Student: The target is hemagglutinin protein HagB from Flavobacteriales, with this sequence: MKNLHFNSRITEVGDVANRLAVLYKGTTTLQDDAFLKNLLSEVQTQGDAITEAIKKDKAVSKLEDADAERDEAIRVLDKMLKAYEVFPVENTKAHGQKIATIFKKYGVKITEENYSSESNLIDSLLKELSASEVQASVTALSGVSEAIAQIRTTQEEFARLRLQYEEAFTENLSKVSASSLRKPLLGLINKKLIPYLVAMTLVDGAKYTAFADKVAKIIDDMNEVVKARGKKK

The starting binder is a nanobody, numbered sequentially along its chain: EVQLVESGGGQVETGGSLRLSCQASGSTDSIYLMAWFRQRPGKEREFVATILFDTDFRTYGSSVKGRFTISRDNAKSTVYLQMNSLKPEDTAVYYCYAYMEEDESWGQGTQVTVSS

A model of the two together, with the target as the first chain:
Amino acid sequence: MKNLHFNSRITEVGDVANRLAVLYKGTTTLQDDAFLKNLLSEVQTQGDAITEAIKKDKAVSKLEDADAERDEAIRVLDKMLKAYEVFPVENTKAHGQKIATIFKKYGVKITEENYSSESNLIDSLLKELSASEVQASVTALSGVSEAIAQIRTTQEEFARLRLQYEEAFTENLSKVSASSLRKPLLGLINKKLIPYLVAMTLVDGAKYTAFADKVAKIIDDMNEVVKARGKKK
Amino acid sequence: EVQLVESGGGQVETGGSLRLSCQASGSTDSIYLMAWFRQRPGKEREFVATILFDTDFRTYGSSVKGRFTISRDNAKSTVYLQMNSLKPEDTAVYYCYAYMEEDESWGQGTQVTVSS
């Protein structure tokens, strides 16, 4: 029986693990083997952990992109207000100075805060910019209303994606690398499961050979994918 | 490229005890399990005992369970078969076996004879 190739990618090792777990669940004649059951339960658990880690990595990337979009919206407003507060038309300059005074309470530095602090500061900024005494100046400054709307839209999108992430995952935003899960699962398959099936085929070939052959087929098929990838170079 | 050398075979009376040893040499870090098989006169080779190196999982053939014990020297690639309460039907050539990735190795065998 061949080992799963050490060059197998994290997604390939995870796929093999999931297929082995499904195969075992469908093998009614081996459900009474407590040692095998525990091995395949551990294979499934580690395969599921890889799947969840990949989902977390993608969800973190979406949050980072959404944060970058709201950060850019804040920088746009900062640049516009810096231009307006020195504008060569006195009425426009006066309006620019009024809005810039409000914005400077927060400053562009809020884009450097953690997610929670930035969200709170943006909400406070947007509340001040929506005050009735400010609206005449917002209206007088071409493009400022649209820049404020963009901050609001990107803030709402970030809040939506963050809530979706928190509802989907029960952990803190601390990161578990999917790559750190690859070698343990390879070891479980190659050093524990495969030797056990070799041993039990020797003990009771009538009971174990059919399952062991199916496991070997799953592994051999994946090893052909890995070999084909090496040959492209 | 694992070479296996058995020792400790011989003649013993019914109810007696014997300890077989198997020394592995060569690429011993590649060994996943070692086992004992036996071939009784006029019979096919049959499984006796195995030990898995990573899990220390041990299992036995039904005819020897409770009487034979497989063990390993952790510092060496050596396995032992402690055979207690020996019976005439335990008379056989005992073979050491090693399994590696895609490969296997067999010893030359050692004779065990249990007299009435």

Tutor: Every structure and outcome here is a computed prediction, untested by experiment.

Student: True or false: Leu52Gln, in the binder's CDR2, weakens binding.

Tutor: True, predicted binding is far weaker. Leu52 rests against the target's Pro195 and Tyr196, whereas the glutamine variant has no reliable placement. A polar amide probably suits that nonpolar patch poorly. Leucine stays.

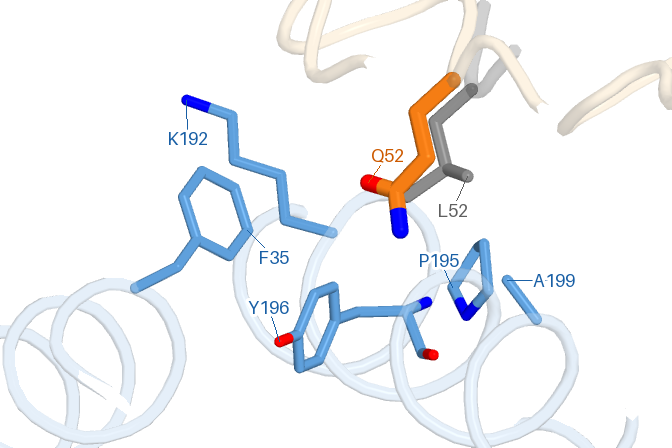
Leu52Gln, with the old side chain gray, the new one orange, and target residues including Pro195 and Tyr196 blue. Here and below, any dashes link polar atoms that lie close in one sampled model; the text goes by what most predictions agree on, which may be fewer bonds.

Student: With Glu101Asn in CDR3, does the binder hold on as well as before?

Tutor: Yes, about as well in the prediction. Both side chains touch the target's Asn3. Asparagine adds a hydrogen bond to its backbone without an evident benefit, so Glu101 stays.

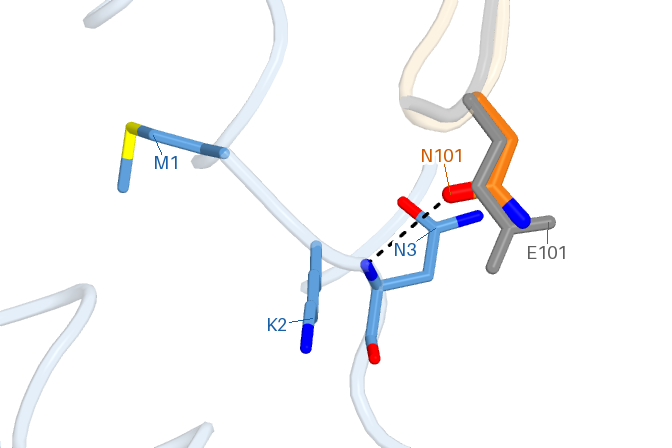
Glu101Asn beside the target's Met1, Lys2 and Asn3.

Student: Does Tyr32Gln in CDR1 leave the target more firmly bound?

Tutor: Yes, more firmly, as modelled. Glutamine keeps tyrosine's contact with the target's Pro195 but trades a hydrogen bond to Asn3 for one to the backbone of Asn190. Anchoring to a helix may be worth more than anchoring to a loop. This becomes the best design so far.

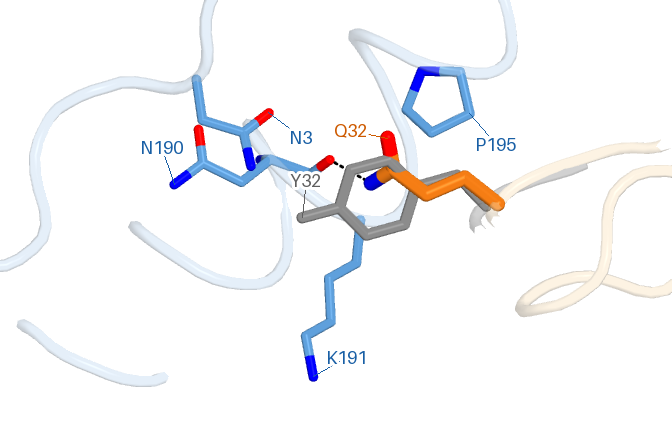
Tyr32Gln with the target's Asn3, Asn190, Lys191 and Pro195.

Student: Tell me plainly whether Thr59Met in CDR2 helps or harms.

Tutor: It harms predicted binding. Threonine only grazes the target's Met200 and Val203, while methionine settles against both. That looks like a good hydrophobic match, so the contacts don't explain the loss. Thr59 stays.

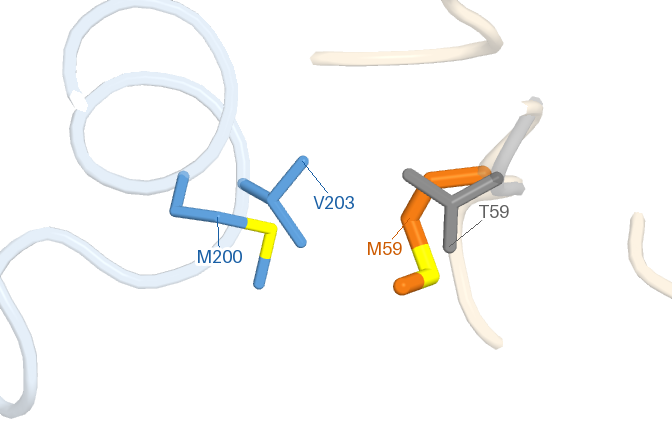
Thr59Met beside the target's Met200 and Val203.

Student: Is it correct that Phe57Tyr in CDR2 with Tyr99Ser in CDR3 outperforms the best design so far?

Tutor: Incorrect; it is predicted to do far worse. Either ring at 57 meets the target's Phe35 and Tyr196. Serine, however, loses Tyr99's hydrogen bond to the target's Met1 backbone and hardly reaches Val198. The binder shifts, and its Asp54 leaves the target's Lys192. Losing Tyr99 is the likelier cause, though this trial doesn't isolate it. Neither mutation is kept.

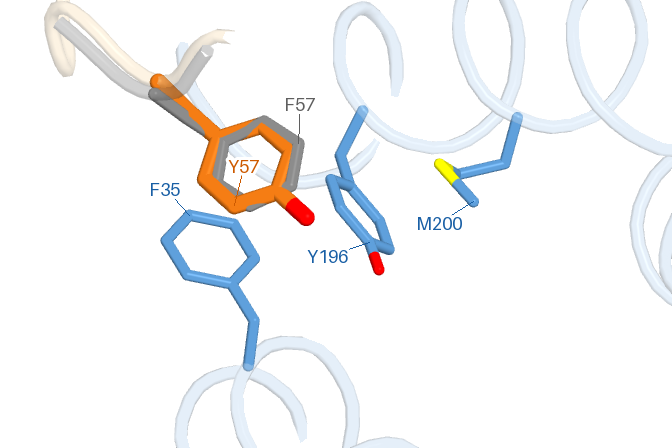
Phe57Tyr with the target's Phe35, Tyr196 and Met200.

Student: Does the Glu101Asp variant still hold on as well?

Tutor: No, it is expected to hold less well. Aspartate keeps the hydrogen bond to the target's Asn3 but no longer packs against it, and the binder's Asp54 loses the target's Lys191. An acid here may need glutamate's extra reach, so Glu101 remains.

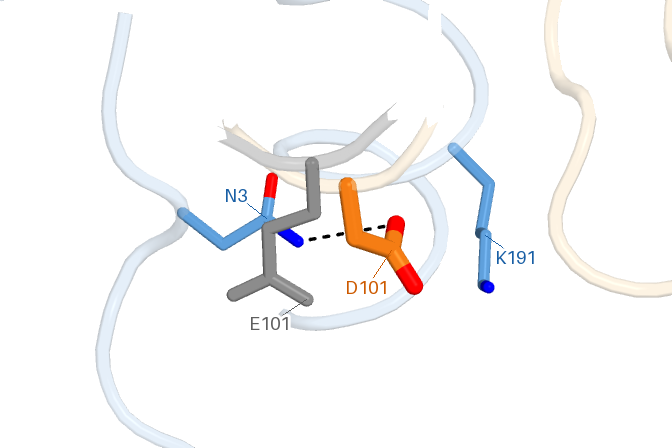
Glu101Asp with the target's Asn3 and Lys191.

Student: I'm curious whether Asp54Glu with Phe57Tyr, both in CDR2, binds more firmly than the best design so far.

Tutor: Yes, the computed binding is firmer. Position 54 still lies against the target's Lys191 and Lys192, and 57 against its Phe35 and Tyr196. The longer acid may bring its charge closer to the lysines, but neither mutation can be credited alone. Both carry forward, alongside Gln32.

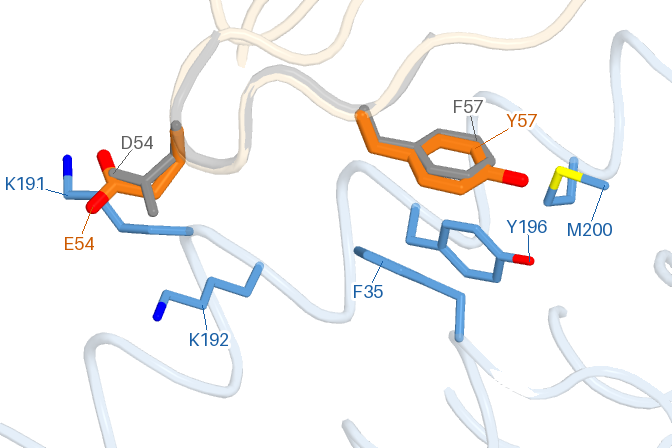
Asp54Glu and Phe57Tyr with target residues including Phe35, Lys191, Lys192 and Tyr196.

Student: Does Leu52Met with Glu101Thr help or harm?

Tutor: It greatly harms predicted binding. Yet methionine keeps leucine's contacts with the target's Pro195 and Tyr196, and threonine, like glutamate, touches and hydrogen-bonds to the target's Asn3. The contacts leave this unexplained; leucine's branched shape could matter. Both mutations are dropped.

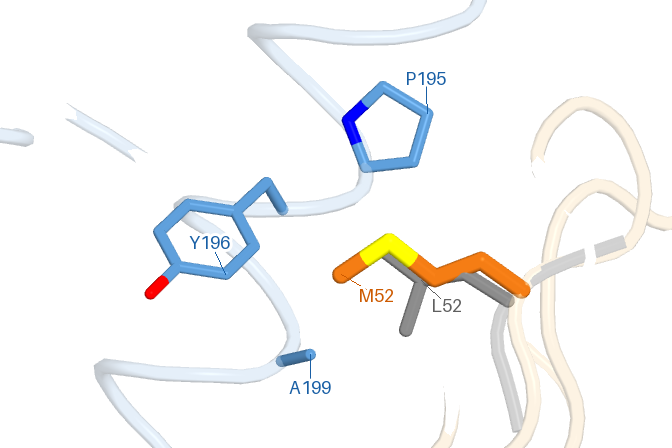
Leu52Met beside the target's Pro195, Tyr196 and Ala199.

Student: Is it correct to say that Leu33Tyr in CDR1 beats the best design so far?

Tutor: Incorrect; it falls far behind in the prediction. Leu33 sits on the target's Pro195, Val198 and Ala199, and with tyrosine no convincing bound arrangement emerges. Burying a hydroxyl against these nonpolar residues may be costly. The mutation is discarded.

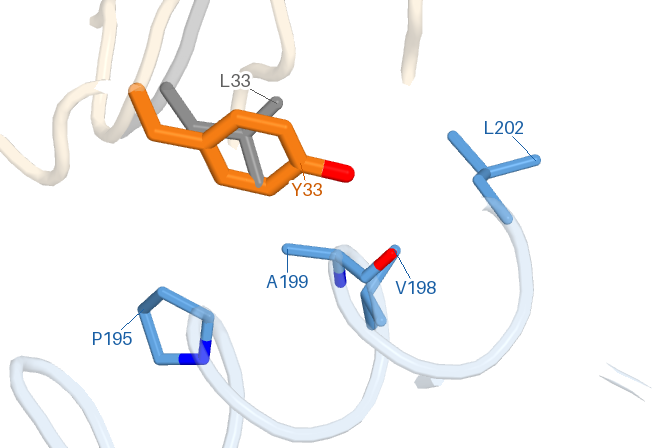
Leu33Tyr with the target's Pro195, Val198, Ala199 and Leu202.

Student: True or false: Tyr57Arg makes a weaker binder.

Tutor: True, it is modelled as weaker. Arginine still lies against the target's Phe35 and Tyr196, but a flexible, charged chain probably complements those rings less well than another ring does. Tyr57 stays.

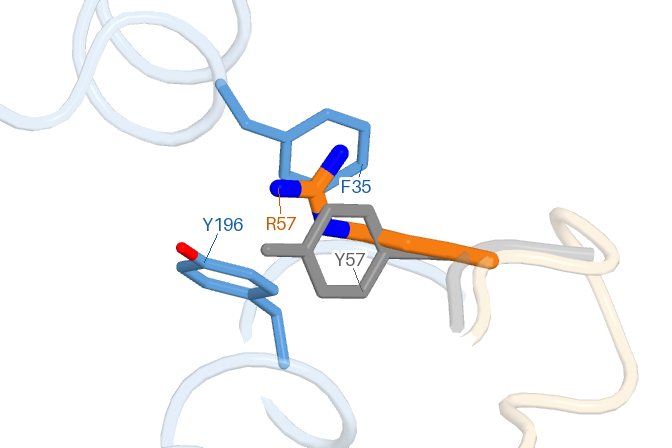
Tyr57Arg beside the target's Phe35 and Tyr196.

Student: With Thr59Val plus Tyr97Glu in CDR3, does the binder hold on as well as before?

Tutor: No, its predicted hold is weaker. Valine makes fuller contact with the target's Val203, but glutamate gives up Tyr97's contact with the target's Leu202 and finds no lasting partner. The binder's Tyr99 picks up that leucine, and its Glu101 gains contacts with the target's Lys2 and Asn3 backbone, while its Gln32 and Tyr99 lose their hydrogen bonds. Putting a charge beside a hydrophobic residue is a plausible cause, though not isolated. Neither mutation is kept.

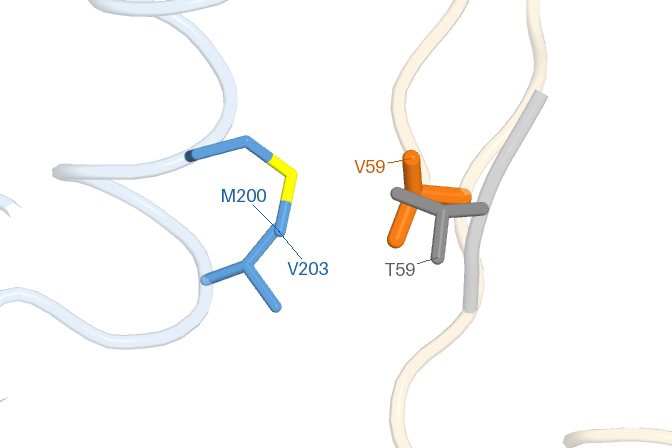
Thr59Val beside the target's Met200 and Val203.

Student: Does Tyr57Thr with Tyr97Gly leave the target more firmly bound?

Tutor: No, far less firmly by prediction. The pair removes the ring facing the target's Phe35 and Tyr196 and the one facing its Leu202, and the variant cannot be placed with confidence. Lost packing probably matters, but each mutation's share is unknown. Both tyrosines stay.

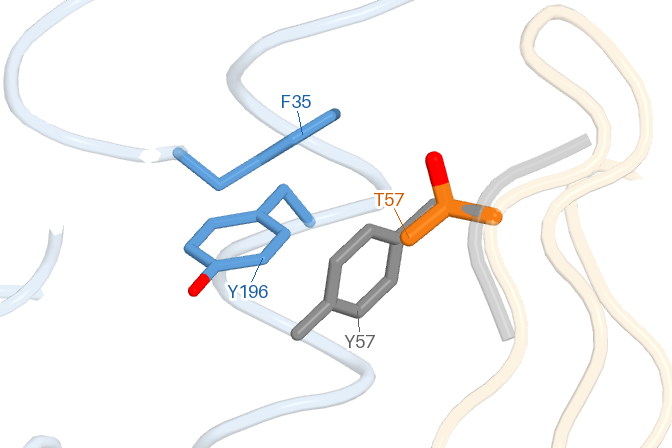
Tyr57Thr, with the variant laid onto the earlier design's pose, beside the target's Phe35 and Tyr196.

Student: Tell me plainly whether Thr59Val with Tyr99Lys helps or harms.

Tutor: It harms computed binding severely. Valine sits more fully against the target's Met200 and Val203. Lysine still touches the target's Val198 but lacks tyrosine's hydrogen bond to the Met1 backbone. The binder's Gln32 also loses its bond to the target's Asn190, and Leu33 its contact with the target's Pro195. Suspicion again falls on replacing Tyr99, though valine may contribute. Both mutations are dropped.

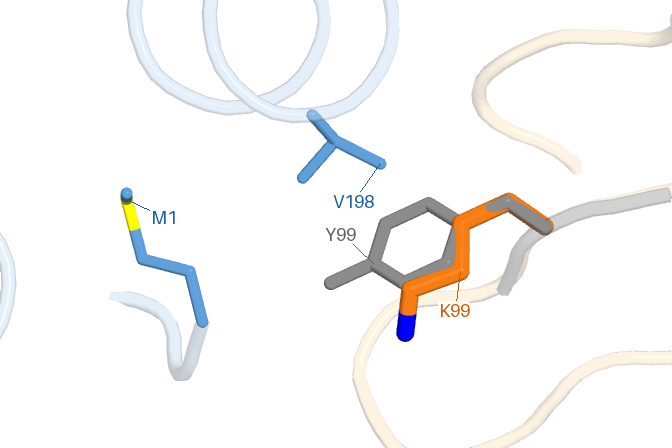
Tyr99Lys with the target's Met1 and Val198.

Student: Is it correct that Tyr57Phe, with Glu102Asp in CDR3, outperforms the best design so far?

Tutor: Incorrect; predicted performance is on par. Phenylalanine keeps the target's Phe35 and Tyr196 and adds Met200. Aspartate keeps the target's Lys2 and adds packing and a backbone hydrogen bond at Met1, while the binder's Glu101 gains a bond to the target's Asn3 backbone. The extra contacts bring no clear gain, so Tyr57 and Glu102 remain.

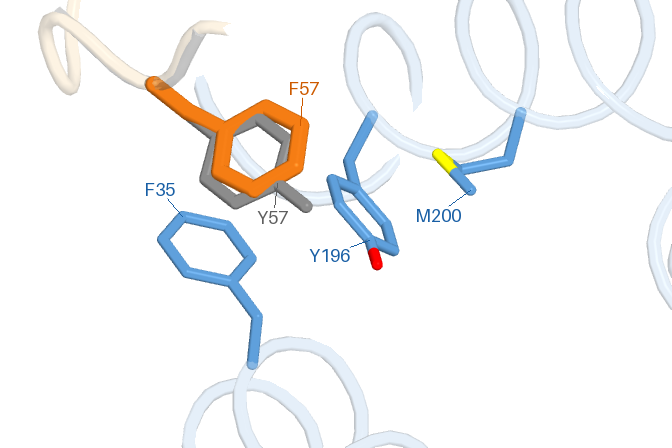
Tyr57Phe with the target's Phe35, Tyr196 and Met200.

Student: True or false: Leu33Phe weakens binding.

Tutor: False, it is predicted to bind more strongly. Phenylalanine keeps the target's Pro195, Val198 and Ala199 and also reaches Leu202, although the binder's Leu52 loses touch with that proline. The ring probably covers more of the nonpolar helix face, which suggests that tyrosine's trouble here is its hydroxyl. The mutation is kept.

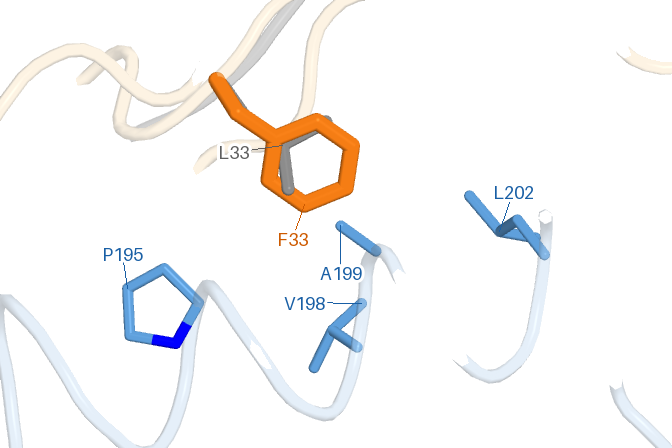
Leu33Phe with the target's Pro195, Val198, Ala199 and Leu202.

Student: Which design is best overall?

Tutor: The one carrying Tyr32Gln, Leu33Phe, Asp54Glu and Phe57Tyr. It is predicted to bind far better than the start, with a confidently modelled interface.

Its sequence is: EVQLVESGGGQVETGGSLRLSCQASGSTDSIQFMAWFRQRPGKEREFVATILFETDYRTYGSSVKGRFTISRDNAKSTVYLQMNSLKPEDTAVYYCYAYMEEDESWGQGTQVTVSS

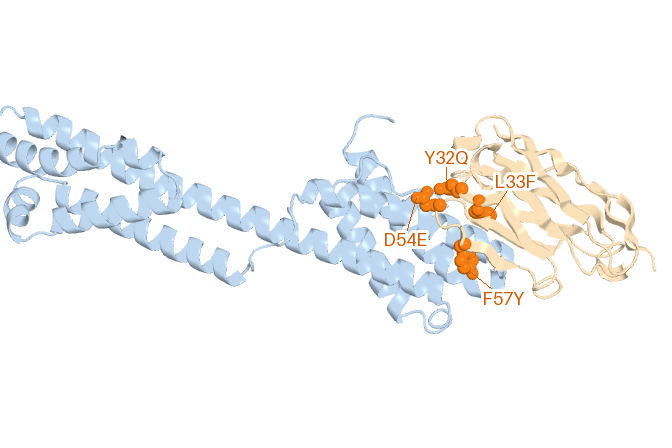
The whole final complex, with the target pale blue, the binder pale orange, and side chains that differ from the start as orange spheres.

Student: What does this target want from a binder?

Tutor: The predictions favor nonpolar cover for the target's helical surface from Pro195 to Val203, along with its Phe35. On the binder, that means phenylalanine at 33, leucine at 52 and an aromatic ring at 57. The binder's Tyr97 and Tyr99 meet the target's Leu202 and Val198 and seem worth keeping, though they are only ever replaced in paired mutations. Framework residues Phe37 and Phe47, and Thr55 in CDR2, add contacts that no trial tests.

Around that core, they favor polar binder residues: Gln32 bonding to the target's Asn190 backbone, Glu54 beside its Lys191 and Lys192, and Glu101 and Glu102 at its Asn3 and Lys2, with asparagine doing about as well at 101.

They disfavor glutamine at 52, tyrosine at 33, arginine at 57, methionine at 59 and aspartate at 101. They also give no automatic reward for extra contacts, so a side chain's shape and polarity appear to matter more than how much it touches.